Target sequence, a nucleotidyltransferase domain-containing protein from Pseudomonadota: MTGMDLTPEQGATLQVLLRRFLPGVTVWAYGSRVKGTARPYSDLDLMVFTTPAQSSLVSELREALDESNLPFLVDVLVWDDLPASFHRNIEEKYAVVQEGNENQR
Starting antibody Fv, heavy chain (HC) then light chain (LC): VH: QVQLQQSGAELVRAGSSVKMSCKASGYTFTKSWLNWVKQRPGQGLEWIGYIKPRDGFKSYNEKFKGKTTLTVDRSSSTAYMQLRSLTSEDAAVYFCARYERVGEELPVNVFASWGQGTTLTVSS VL: DIQMTQTTSSLSASLGDRVTISCRASQDIDFKLNWYQQKPDGTVKLLIYYASNLHSGVPSRFSGSGSGTDYSLTISNLEHEDIATYFCQQRKNRPRTFGGGTKLEIK

Predicted starting complex, target first:
Amino acid sequence: MTGMDLTPEQGATLQVLLRRFLPGVTVWAYGSRVKGTARPYSDLDLMVFTTPAQSSLVSELREALDESNLPFLVDVLVWDDLPASFHRNIEEKYAVVQEGNENQR
Amino acid sequence: QVQLQQSGAELVRAGSSVKMSCKASGYTFTKSWLNWVKQRPGQGLEWIGYIKPRDGFKSYNEKFKGKTTLTVDRSSSTAYMQLRSLTSEDAAVYFCARYERVGEELPVNVFASWGQGTTLTVSS
Amino acid sequence: DIQMTQTTSSLSASLGDRVTISCRASQDIDFKLNWYQQKPDGTVKLLIYYASNLHSGVPSRFSGSGSGTDYSLTISNLEHEDIATYFCQQRKNRPRTFGGGTKLEIK
Repeated sequence: MTGMDLTPEQGATLQVLLRRFLPGVTVWAYGSRVKGTARPYSDLDLMVFTTPAQSSLVSELREALDESNLPFLVDVLVWDDLPASFHRNIEEKYAVVQEGNENQR
Repeated sequence: QVQLQQSGAELVRAGSSVKMSCKASGYTFTKSWLNWVKQRPGQGLEWIGYIKPRDGFKSYNEKFKGKTTLTVDRSSSTAYMQLRSLTSEDAAVYFCARYERVGEELPVNVFASWGQGTTLTVSS
Repeated sequence: DIQMTQTTSSLSASLGDRVTISCRASQDIDFKLNWYQQKPDGTVKLLIYYASNLHSGVPSRFSGSGSGTDYSLTISNLEHEDIATYFCQQRKNRPRTFGGGTKLEIK
């Protein structure tokens, strides 16, 4: 969680929610919080490498993030849902927030 | 259907305060953040800030931080904005707008639903 | 703050025309740009989100494009209902900021 301009408490909140809804799923952060252009309440951009079978878990994660004590919006996008043009931009600069296990990305 | 019904036009003396309202219906009030936007002729739209109805957390554009107070009443599904120390610069139309996730592949929060606006006139 | 600039404040066109409204950000906003329509009665509606995605219920004659700092809204086959002011808005950073608007009139 370091390097994304999150407080320790914010990082812990994020980790708890990611483990709860997407255990073993690769998750990247991208956008302003990894490019060094973030402000204290800049949105947090997350990329999740979920399968279609996990779509309801992604929806529940989005709701839990919105209802959490995080003071900023968290956008959660699914890698396989994105147009190819988004993939290239995200691959230029990202941070790994959660490492997937060998059965998932 | 989502509706954001704002209070009526206000005429208020310079130096005093005003409190305007935004009553929400058609969705679960505590599940969406409410934003406020100022529109002056010739200056376009300015984002004031938002409030989270669930816990009352607020975030302000720094430009408005000393001018504006955002509150909610969850029991009536109503958000409020108070402006203090009014000057002619505060004369504007003020909108409330709901953050709503739109889109299926790119579900991001945007200002999808807007109130009708409240016109504020400031007299000397 | 990220400044959003719409250099054309007013635009006049004929029914059936195709028009393009430009918006420039003072820094790269990574496609985090929305377009809104404000009708003469003051009603505001979302048209386009994330630079190029059409909001549900918006006619397909509206489209968005661009990247980096330069974005545009295109309206094809203009209709009377398109008489409005169009605003771009960035959601990369706080504060959220809007362009100054482009008023479209039908001659």

Structures and effects alike were computed, not measured: read them as a structural model's likely but unverified predictions. Numbering is sequential along each chain, not an antibody scheme.

The site mixes charge and grease. Target D43, D45 and D75 form an acidic patch, with D66 and E67 on a nearby helix. K35, R39 and R62 are basic, while P71, F72, L73, L77, L82 and F86 offer hydrophobic surface. In the starting model, HC W33, F57, Y99 and L106 covered much of the greasy part, and HC R101 paired with target D66. On the light chain, D30 paired with K35, K32 with D45, R91 with D43 and D75, and R96 with D43.

Each mutation below was made on the baseline, meaning the best design so far.

## Step 1: LC R94L

R94 sits in CDR-L3. Its side chain hydrogen-bonded to the backbone of target Y41 and packed on Y41 and F72. The mutation swapped a long, charged side chain for a shorter, greasy one.

Predicted affinity rose by a large margin, and L94 joined the baseline. In the new model, L94 packed on target Y41 and S42, and its backbone hydrogen-bonded to R39. Elsewhere, HC K31 gained a salt bridge with target E67 and HC W33 now packed on P71. A likely reason is that an uncharged side chain suits a spot beside an aromatic ring and basic R39.

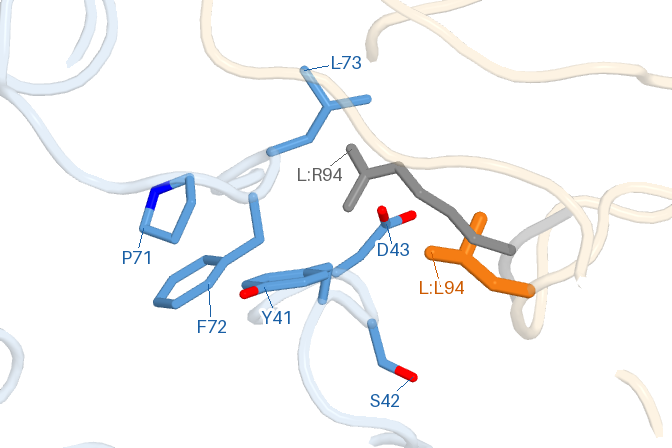
LC R94L, with the old side chain in gray, the new one in orange and target residues, including Y41, S42 and F72, in blue. Throughout, dashed lines are the polar contacts of just the one model drawn; some don't hold up in repeat predictions, and the text doesn't count them.

## Step 2: LC K92Y

K92, also in CDR-L3, packed on target S32, with its positive charge close to that of target K35. Tyrosine brought an aromatic ring with a polar hydroxyl and no charge.

This was a better predicted binder, so Y92 was carried forward. It still packed on S32 and added a hydrogen bond to target T37. Removing one of two neighboring positive charges probably helped, as may the new hydrogen bond.

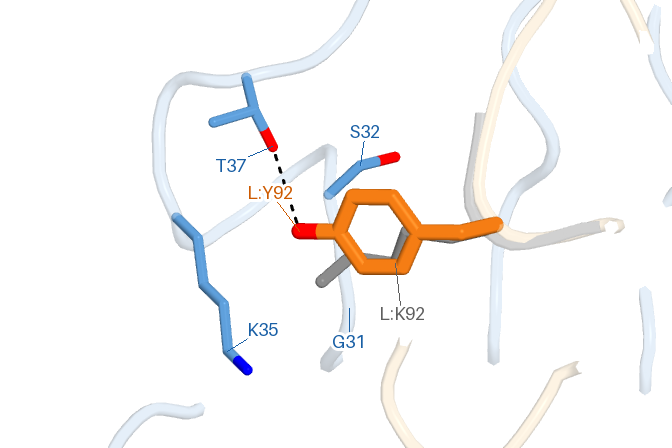
LC K92Y beside target G31, S32, K35 and T37.

## Step 3: HC E105D

E105 in CDR-H3 made only marginal contact with target D81, another acid. Aspartate kept the negative charge on a shorter side chain.

The mutation was predicted to be neutral, and the baseline kept E105. D105 still placed its charge near that of D81, so the electrostatics had changed little, which fits the result.

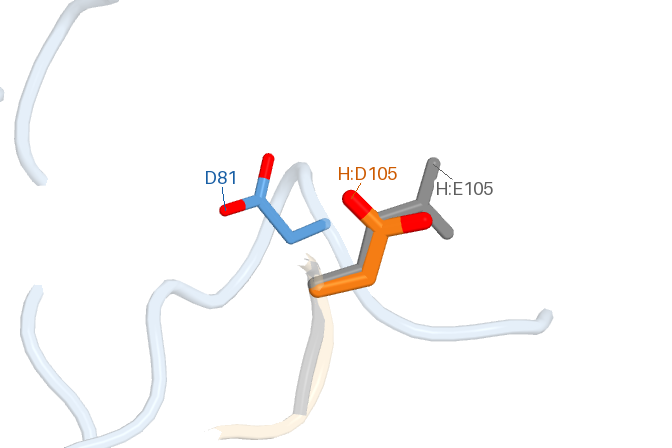
HC E105D near target D81.

## Step 4: LC Y92R/R96H

Both mutations fell in CDR-L3. Y92 packed on target S32 and hydrogen-bonded to T37; R96 held a salt bridge with target D43.

The pair was a poorer predicted binder and was dropped. R92 kept the T37 hydrogen bond and packed on G31 and S32, but sat near like-charged K35. H96 found no steady partner on the target. Either the returned positive charge or the lost salt bridge could explain the drop; the pair can't tell us which.

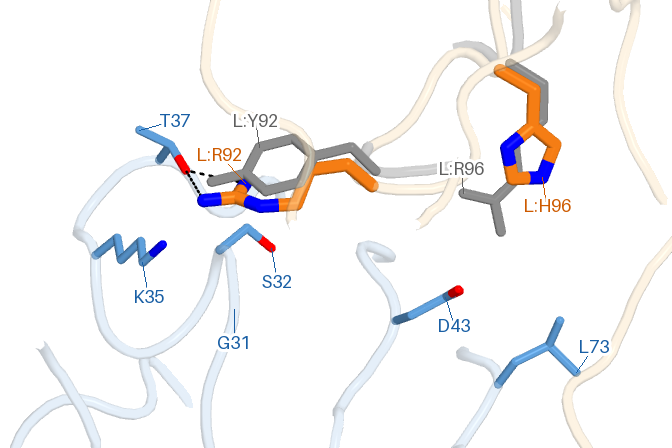
LC Y92R/R96H, with target S32, K35, T37 and D43 among the residues drawn.

## Step 5: HC D55E

D55 in CDR-H2 lay at the rim, just within reach of target N69. Glutamate offered the same charge on a longer side chain.

The model saw no real change in predicted affinity, and D55 stayed. E55 made only slight contact with target S68 and N69. Elsewhere, HC N109 gained a hydrogen bond to target D75 while HC Y50 lost one to the backbone of P71. With so little contact before or after, a small effect is unsurprising.

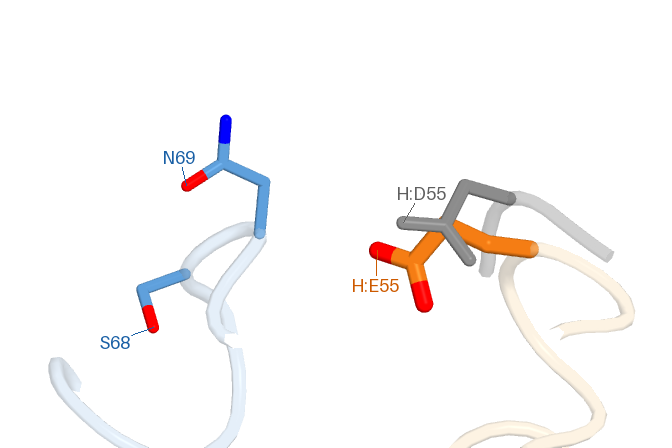
HC D55E near target S68 and N69.

## Step 6: HC Y50F/R101N

Y50, in CDR-H2, hydrogen-bonded to the backbone of target P71. R101, in CDR-H3, formed a salt bridge with target D66 and packed on R62, despite the like charge there. The pair removed a hydroxyl from one residue and the charge from the other.

By the model, this version was less likely to bind, and neither change was kept. F50 was left with slight contact at P71, and N101 had no steady contact at all. Losing the charge opposite D66 is a plausible cause, but the two mutations were not separated.

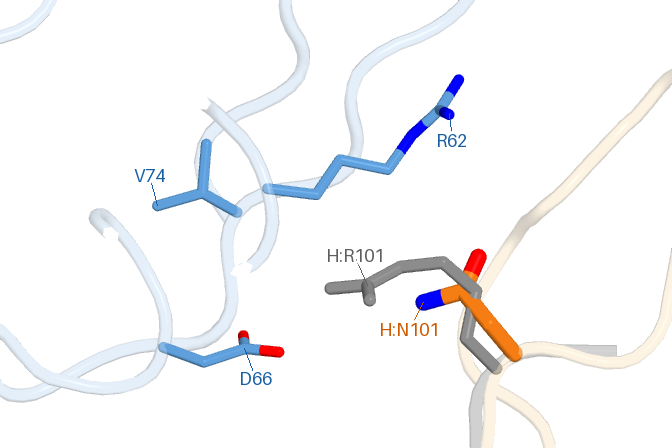
HC R101N, with target R62, D66 and V74.

## Step 7: HC F57I/LC K32L

F57 in CDR-H2 packed on target Y41 and P71. K32 in CDR-L1 formed a salt bridge with target D45. One mutation replaced an aromatic ring with a smaller aliphatic group; the other replaced a charge with grease.

Predicted affinity fell, and the baseline was unchanged. I57 kept P71 but lost Y41, and L32 only grazed Y30 and D45. HC S59 picked up packing on Y41 and LC R91 a salt bridge with D45, apparently without making up the loss. Leucine can't pair with an acid, and isoleucine has no ring; either could be to blame.

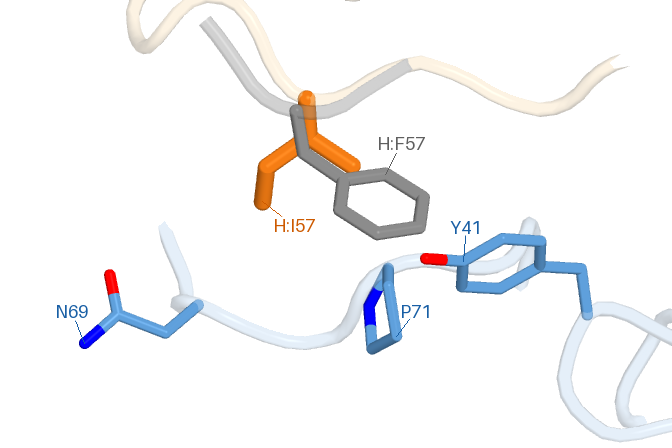
HC F57I over target Y41, N69 and P71.

## Step 8: LC N93D

N93 in CDR-L3 made two side-chain hydrogen bonds, one to the backbone of target T37 and one to S42. Aspartate is close in size but negatively charged.

The result was about level with the baseline, which kept N93. D93 held on to S42 but lost T37, and neighboring Y92 lost its T37 hydrogen bond too. Those losses would suggest a penalty, so the contacts don't explain the neutral prediction.

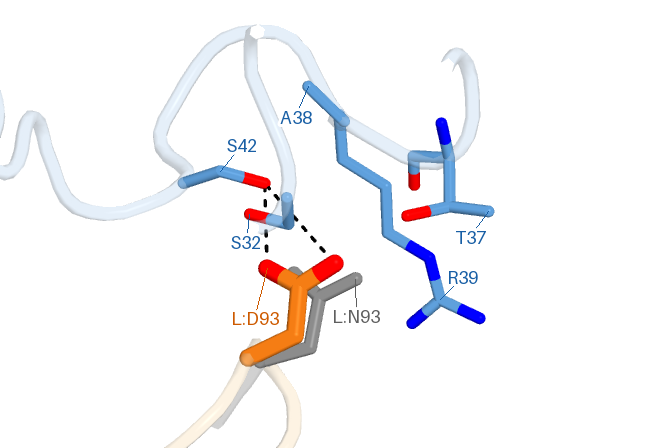
LC N93D, with target T37, A38, R39 and S42 among its neighbors.

## Step 9: LC F31D

F31 in CDR-L1 packed on target F86. The mutation put a small, charged side chain in place of an aromatic one.

It was predicted to be neutral, and F31 remained. D31 had no steady contact with the target, so the packing on F86 was simply lost. Perhaps that contact contributed little, with LC Y50 also on F86.

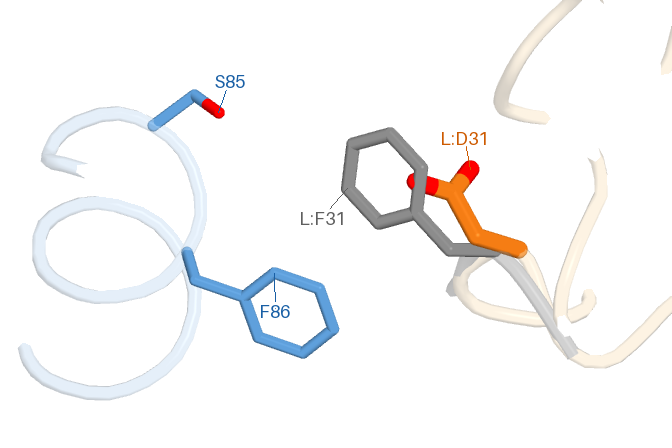
LC F31D beside target S85 and F86.

## Step 10: HC R101K

Here R101 was changed alone. The arginine packed on target R62 and formed a salt bridge with D66; lysine kept the positive charge.

Predicted affinity stayed about where it was, and R101 was retained. K101 preserved the D66 salt bridge but not the packing on R62, and HC K31 gained a salt bridge with target E63. The natural inference is that a positive charge facing D66 matters more than which residue carries it.

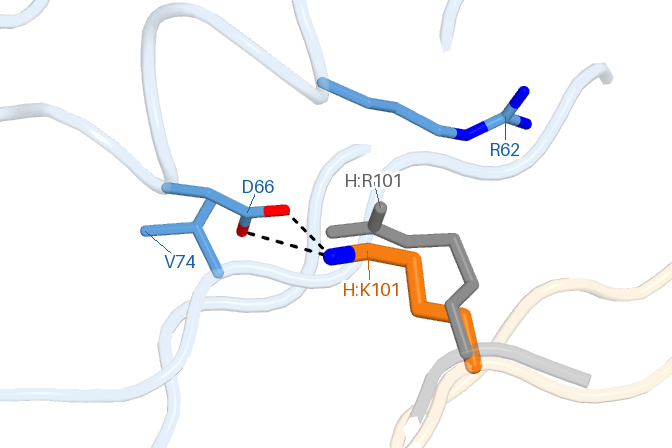
HC R101K with target R62, D66 and V74.

## Step 11: HC P107V/F111M

Both residues are in CDR-H3. P107 packed on target R62, whereas F111 had no steady target contact.

The pair was more likely to bind, by the model, and both changes entered the baseline. V107 still packed on R62, and M111 still touched nothing on the target. Around them, HC E105 now packed on D81 and HC N109 hydrogen-bonded to D75, while N109's packing on L73 and HC Y50's hydrogen bond to P71 were lost. The direct contacts don't explain the gain. A resettled loop is possible, but the credit can't be divided between the two.

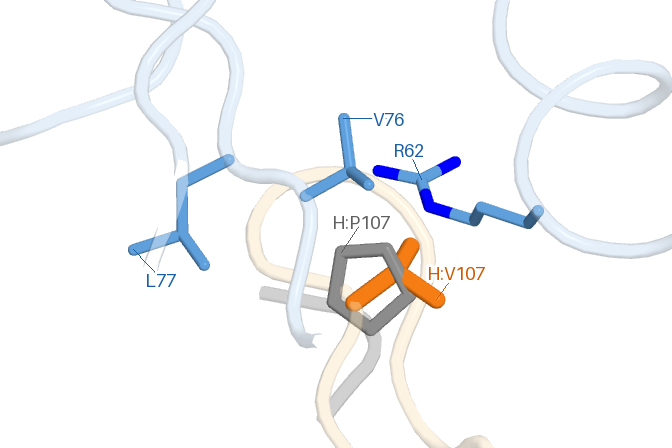
HC P107V near target R62, V76 and L77.

## Step 12: HC L34M

L34 belongs to CDR-H1 but did not touch the target. Methionine is also hydrophobic, with a more flexible side chain.

No meaningful shift was predicted, and L34 stayed. M34 made no target contact either, so a like-for-like swap away from the interface plausibly had little to act on.

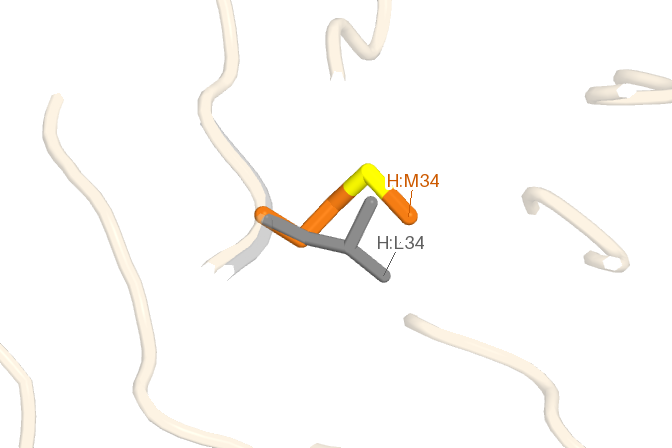
HC L34M, with no target residue close enough to be drawn.

## Step 13: HC R101K/LC D30E

In the current baseline, R101 packed on target R62, paired with D66 and also hydrogen-bonded to the backbone of V74. LC D30, in CDR-L1, formed a salt bridge with target K35. Both mutations preserved charge.

Together they were predicted to be neutral, and neither was adopted. K101 kept R62 and D66 but lost the V74 hydrogen bond; E30 kept its salt bridge and also packed on K35. Preserved charge pairs probably account for the steady result.

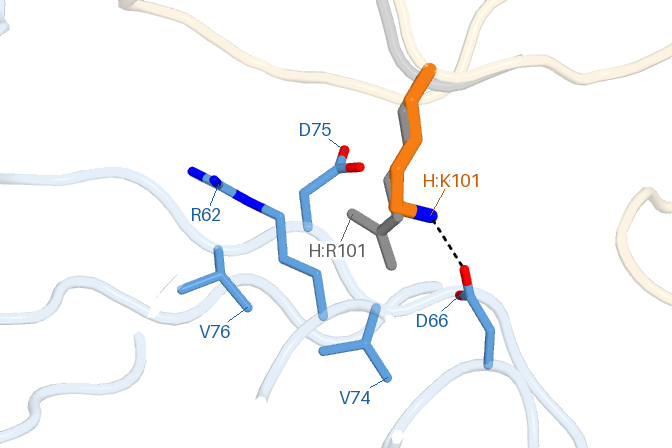
HC R101K with target R62, D66, V74, D75 and V76.

## Step 14: HC Y50K/LC R96G

Y50 now made only light contact with target Y41, D43 and L73. R96 held its salt bridge with D43. The pair added a positive charge on the heavy chain and removed one from the light chain.

The design was neither a better nor a poorer predicted binder, so the baseline stood. K50 formed a salt bridge with D43, while G96 contacted nothing steadily. HC N109 also packed on L73, and LC D30 hydrogen-bonded to N89. One salt bridge to D43 may have stood in for the other.

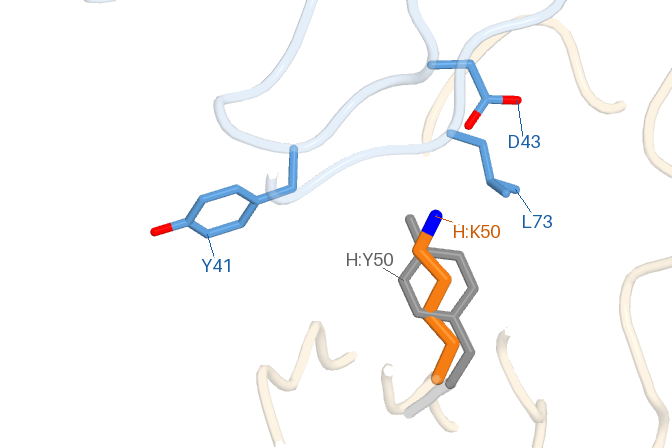
HC Y50K beside target Y41, D43 and L73.

## Step 15: HC R101K

The single lysine swap was now tested on the baseline carrying V107 and M111. R101's contacts were those described in step 13.

Again the prediction was neutral, and arginine stayed. K101 kept its packing on R62 and salt bridge with D66 but lost the V74 hydrogen bond. HC N109 gained one to the same backbone, while HC K31 lost its salt bridge with E67. The conserved charge opposite D66 again offers the simplest explanation.

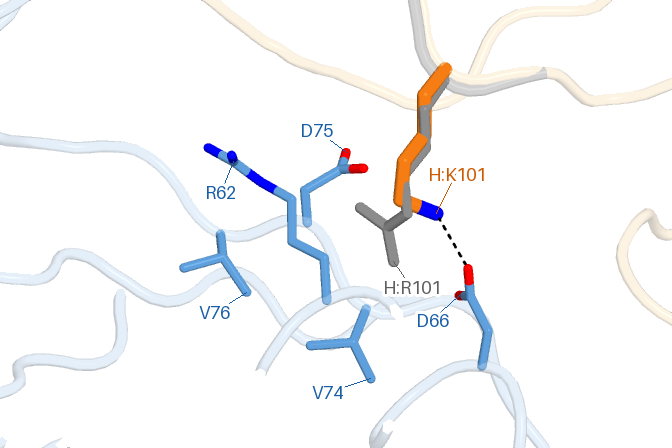
HC R101K on the updated baseline, with target R62, D66 and V74 among the residues drawn.

## Step 16: LC P95E/R96N

P95 in CDR-L3 made slight contact with target R39, and R96 paired with D43. The mutations introduced an acid at one position and removed a positive charge at the next.

This was a poorer predicted binder and went no further. E95 did form a salt bridge with R39, but N96 had no steady contact. LC R91 lost its salt bridge with D75, and N93 lost its hydrogen bonds to T37 and S42. The new charge pair seemingly did not repay those losses, though the two mutations remain entangled.

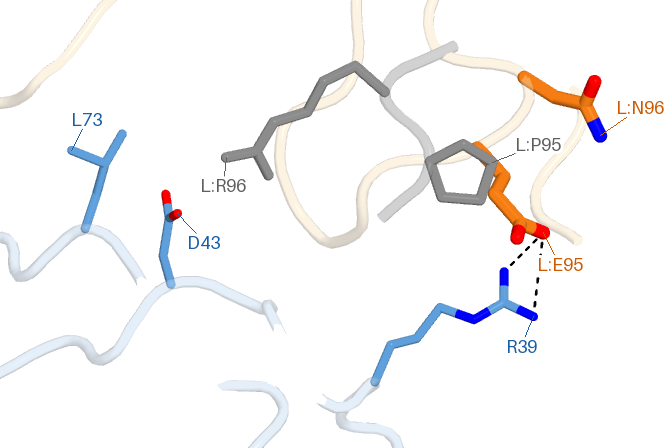
LC P95E/R96N with target R39, D43 and L73.

## Step 17: LC N93D

This mutation returned on the updated baseline, where N93 again hydrogen-bonded to the T37 backbone and to S42.

Predicted affinity was essentially unchanged, and N93 was kept. D93 retained S42 and lost T37, this time without disturbing Y92. The surviving hydrogen bond may be enough here.

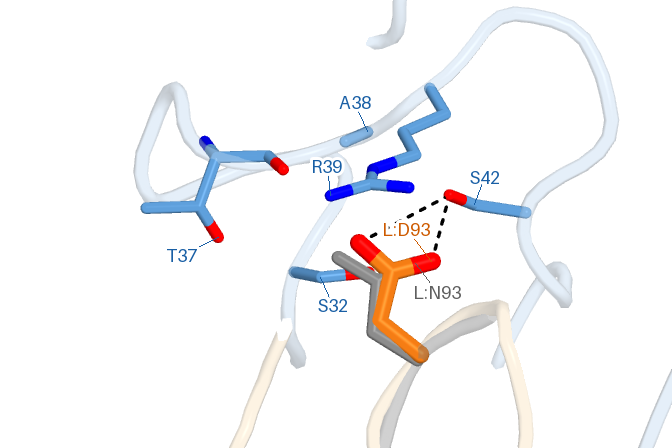
LC N93D on the updated baseline, with target S32, T37, R39 and S42 among the residues drawn.

## Step 18: LC Y50M

Y50 in CDR-L2 packed on target F86 and hydrogen-bonded to Y30. Methionine kept the hydrophobic character but lost the hydroxyl.

The mutation was predicted to be neutral, leaving Y50 in place. M50 still packed on F86 without the Y30 hydrogen bond, which suggests that greasy contact at F86 was sufficient.

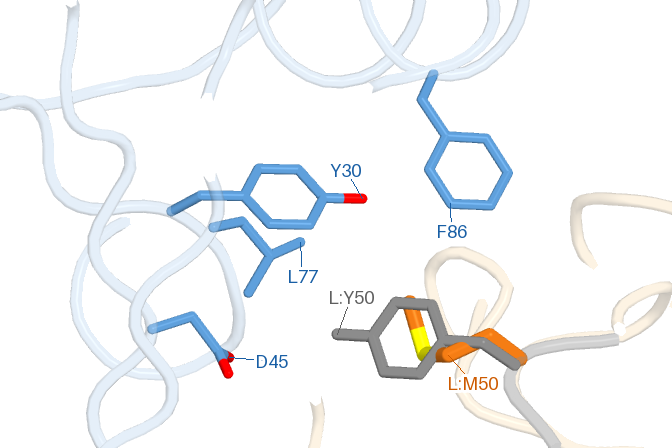
LC Y50M near target Y30, D45, L77 and F86.

## The final design

The overall best was therefore the baseline from step 11, carrying LC R94L and K92Y with HC P107V and F111M. It was a far better predicted binder than the starting antibody.

Final design, heavy chain then light chain: VH: QVQLQQSGAELVRAGSSVKMSCKASGYTFTKSWLNWVKQRPGQGLEWIGYIKPRDGFKSYNEKFKGKTTLTVDRSSSTAYMQLRSLTSEDAAVYFCARYERVGEELVVNVMASWGQGTTLTVSS VL: DIQMTQTTSSLSASLGDRVTISCRASQDIDFKLNWYQQKPDGTVKLLIYYASNLHSGVPSRFSGSGSGTDYSLTISNLEHEDIATYFCQQRYNLPRTFGGGTKLEIK

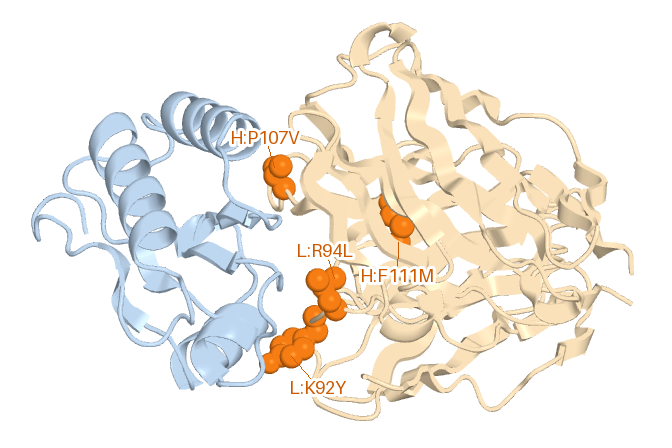
The whole final complex, with the target in pale blue, the binder in pale orange and the side chains that differ from the start as orange spheres.

## What this target wants from a binder

The clearest lessons come from CDR-L3. The predictions favor an uncharged, greasy side chain at LC 94, beside target Y41, and a polar aromatic at LC 92, near S32 and T37. At LC 92, avoid a positive charge facing K35: lysine was poorer than tyrosine, and arginine was in a pair that fell.

The acidic residues want positive partners. At HC 101, opposite D66, arginine and lysine were predicted to be equivalent, while the uncharged asparagine appeared only in a losing pair. LC R96 and K32 are worth keeping for D43 and D45, with less certainty: their replacements were always tested alongside other mutations, and R96G was neutral when HC K50 supplied another charge to D43. LC 30 needs an acid for K35, and either length seemed to do.

On the greasy surface, HC W33, F57, Y99 and L106 cover P71, F72, L73, L77 and L82. Only F57 was tested, and trimming it was part of a losing pair, so keeping the aromatic is the cautious choice. Around F86 the model was tolerant, accepting LC Y50M and even F31D.

HC V107 and M111 are best kept together, since nothing shows which one helped. Finally, don't judge a design by one new contact. The hydrogen bond from HC N109 to D75 appeared in better, neutral and poorer predicted binders alike.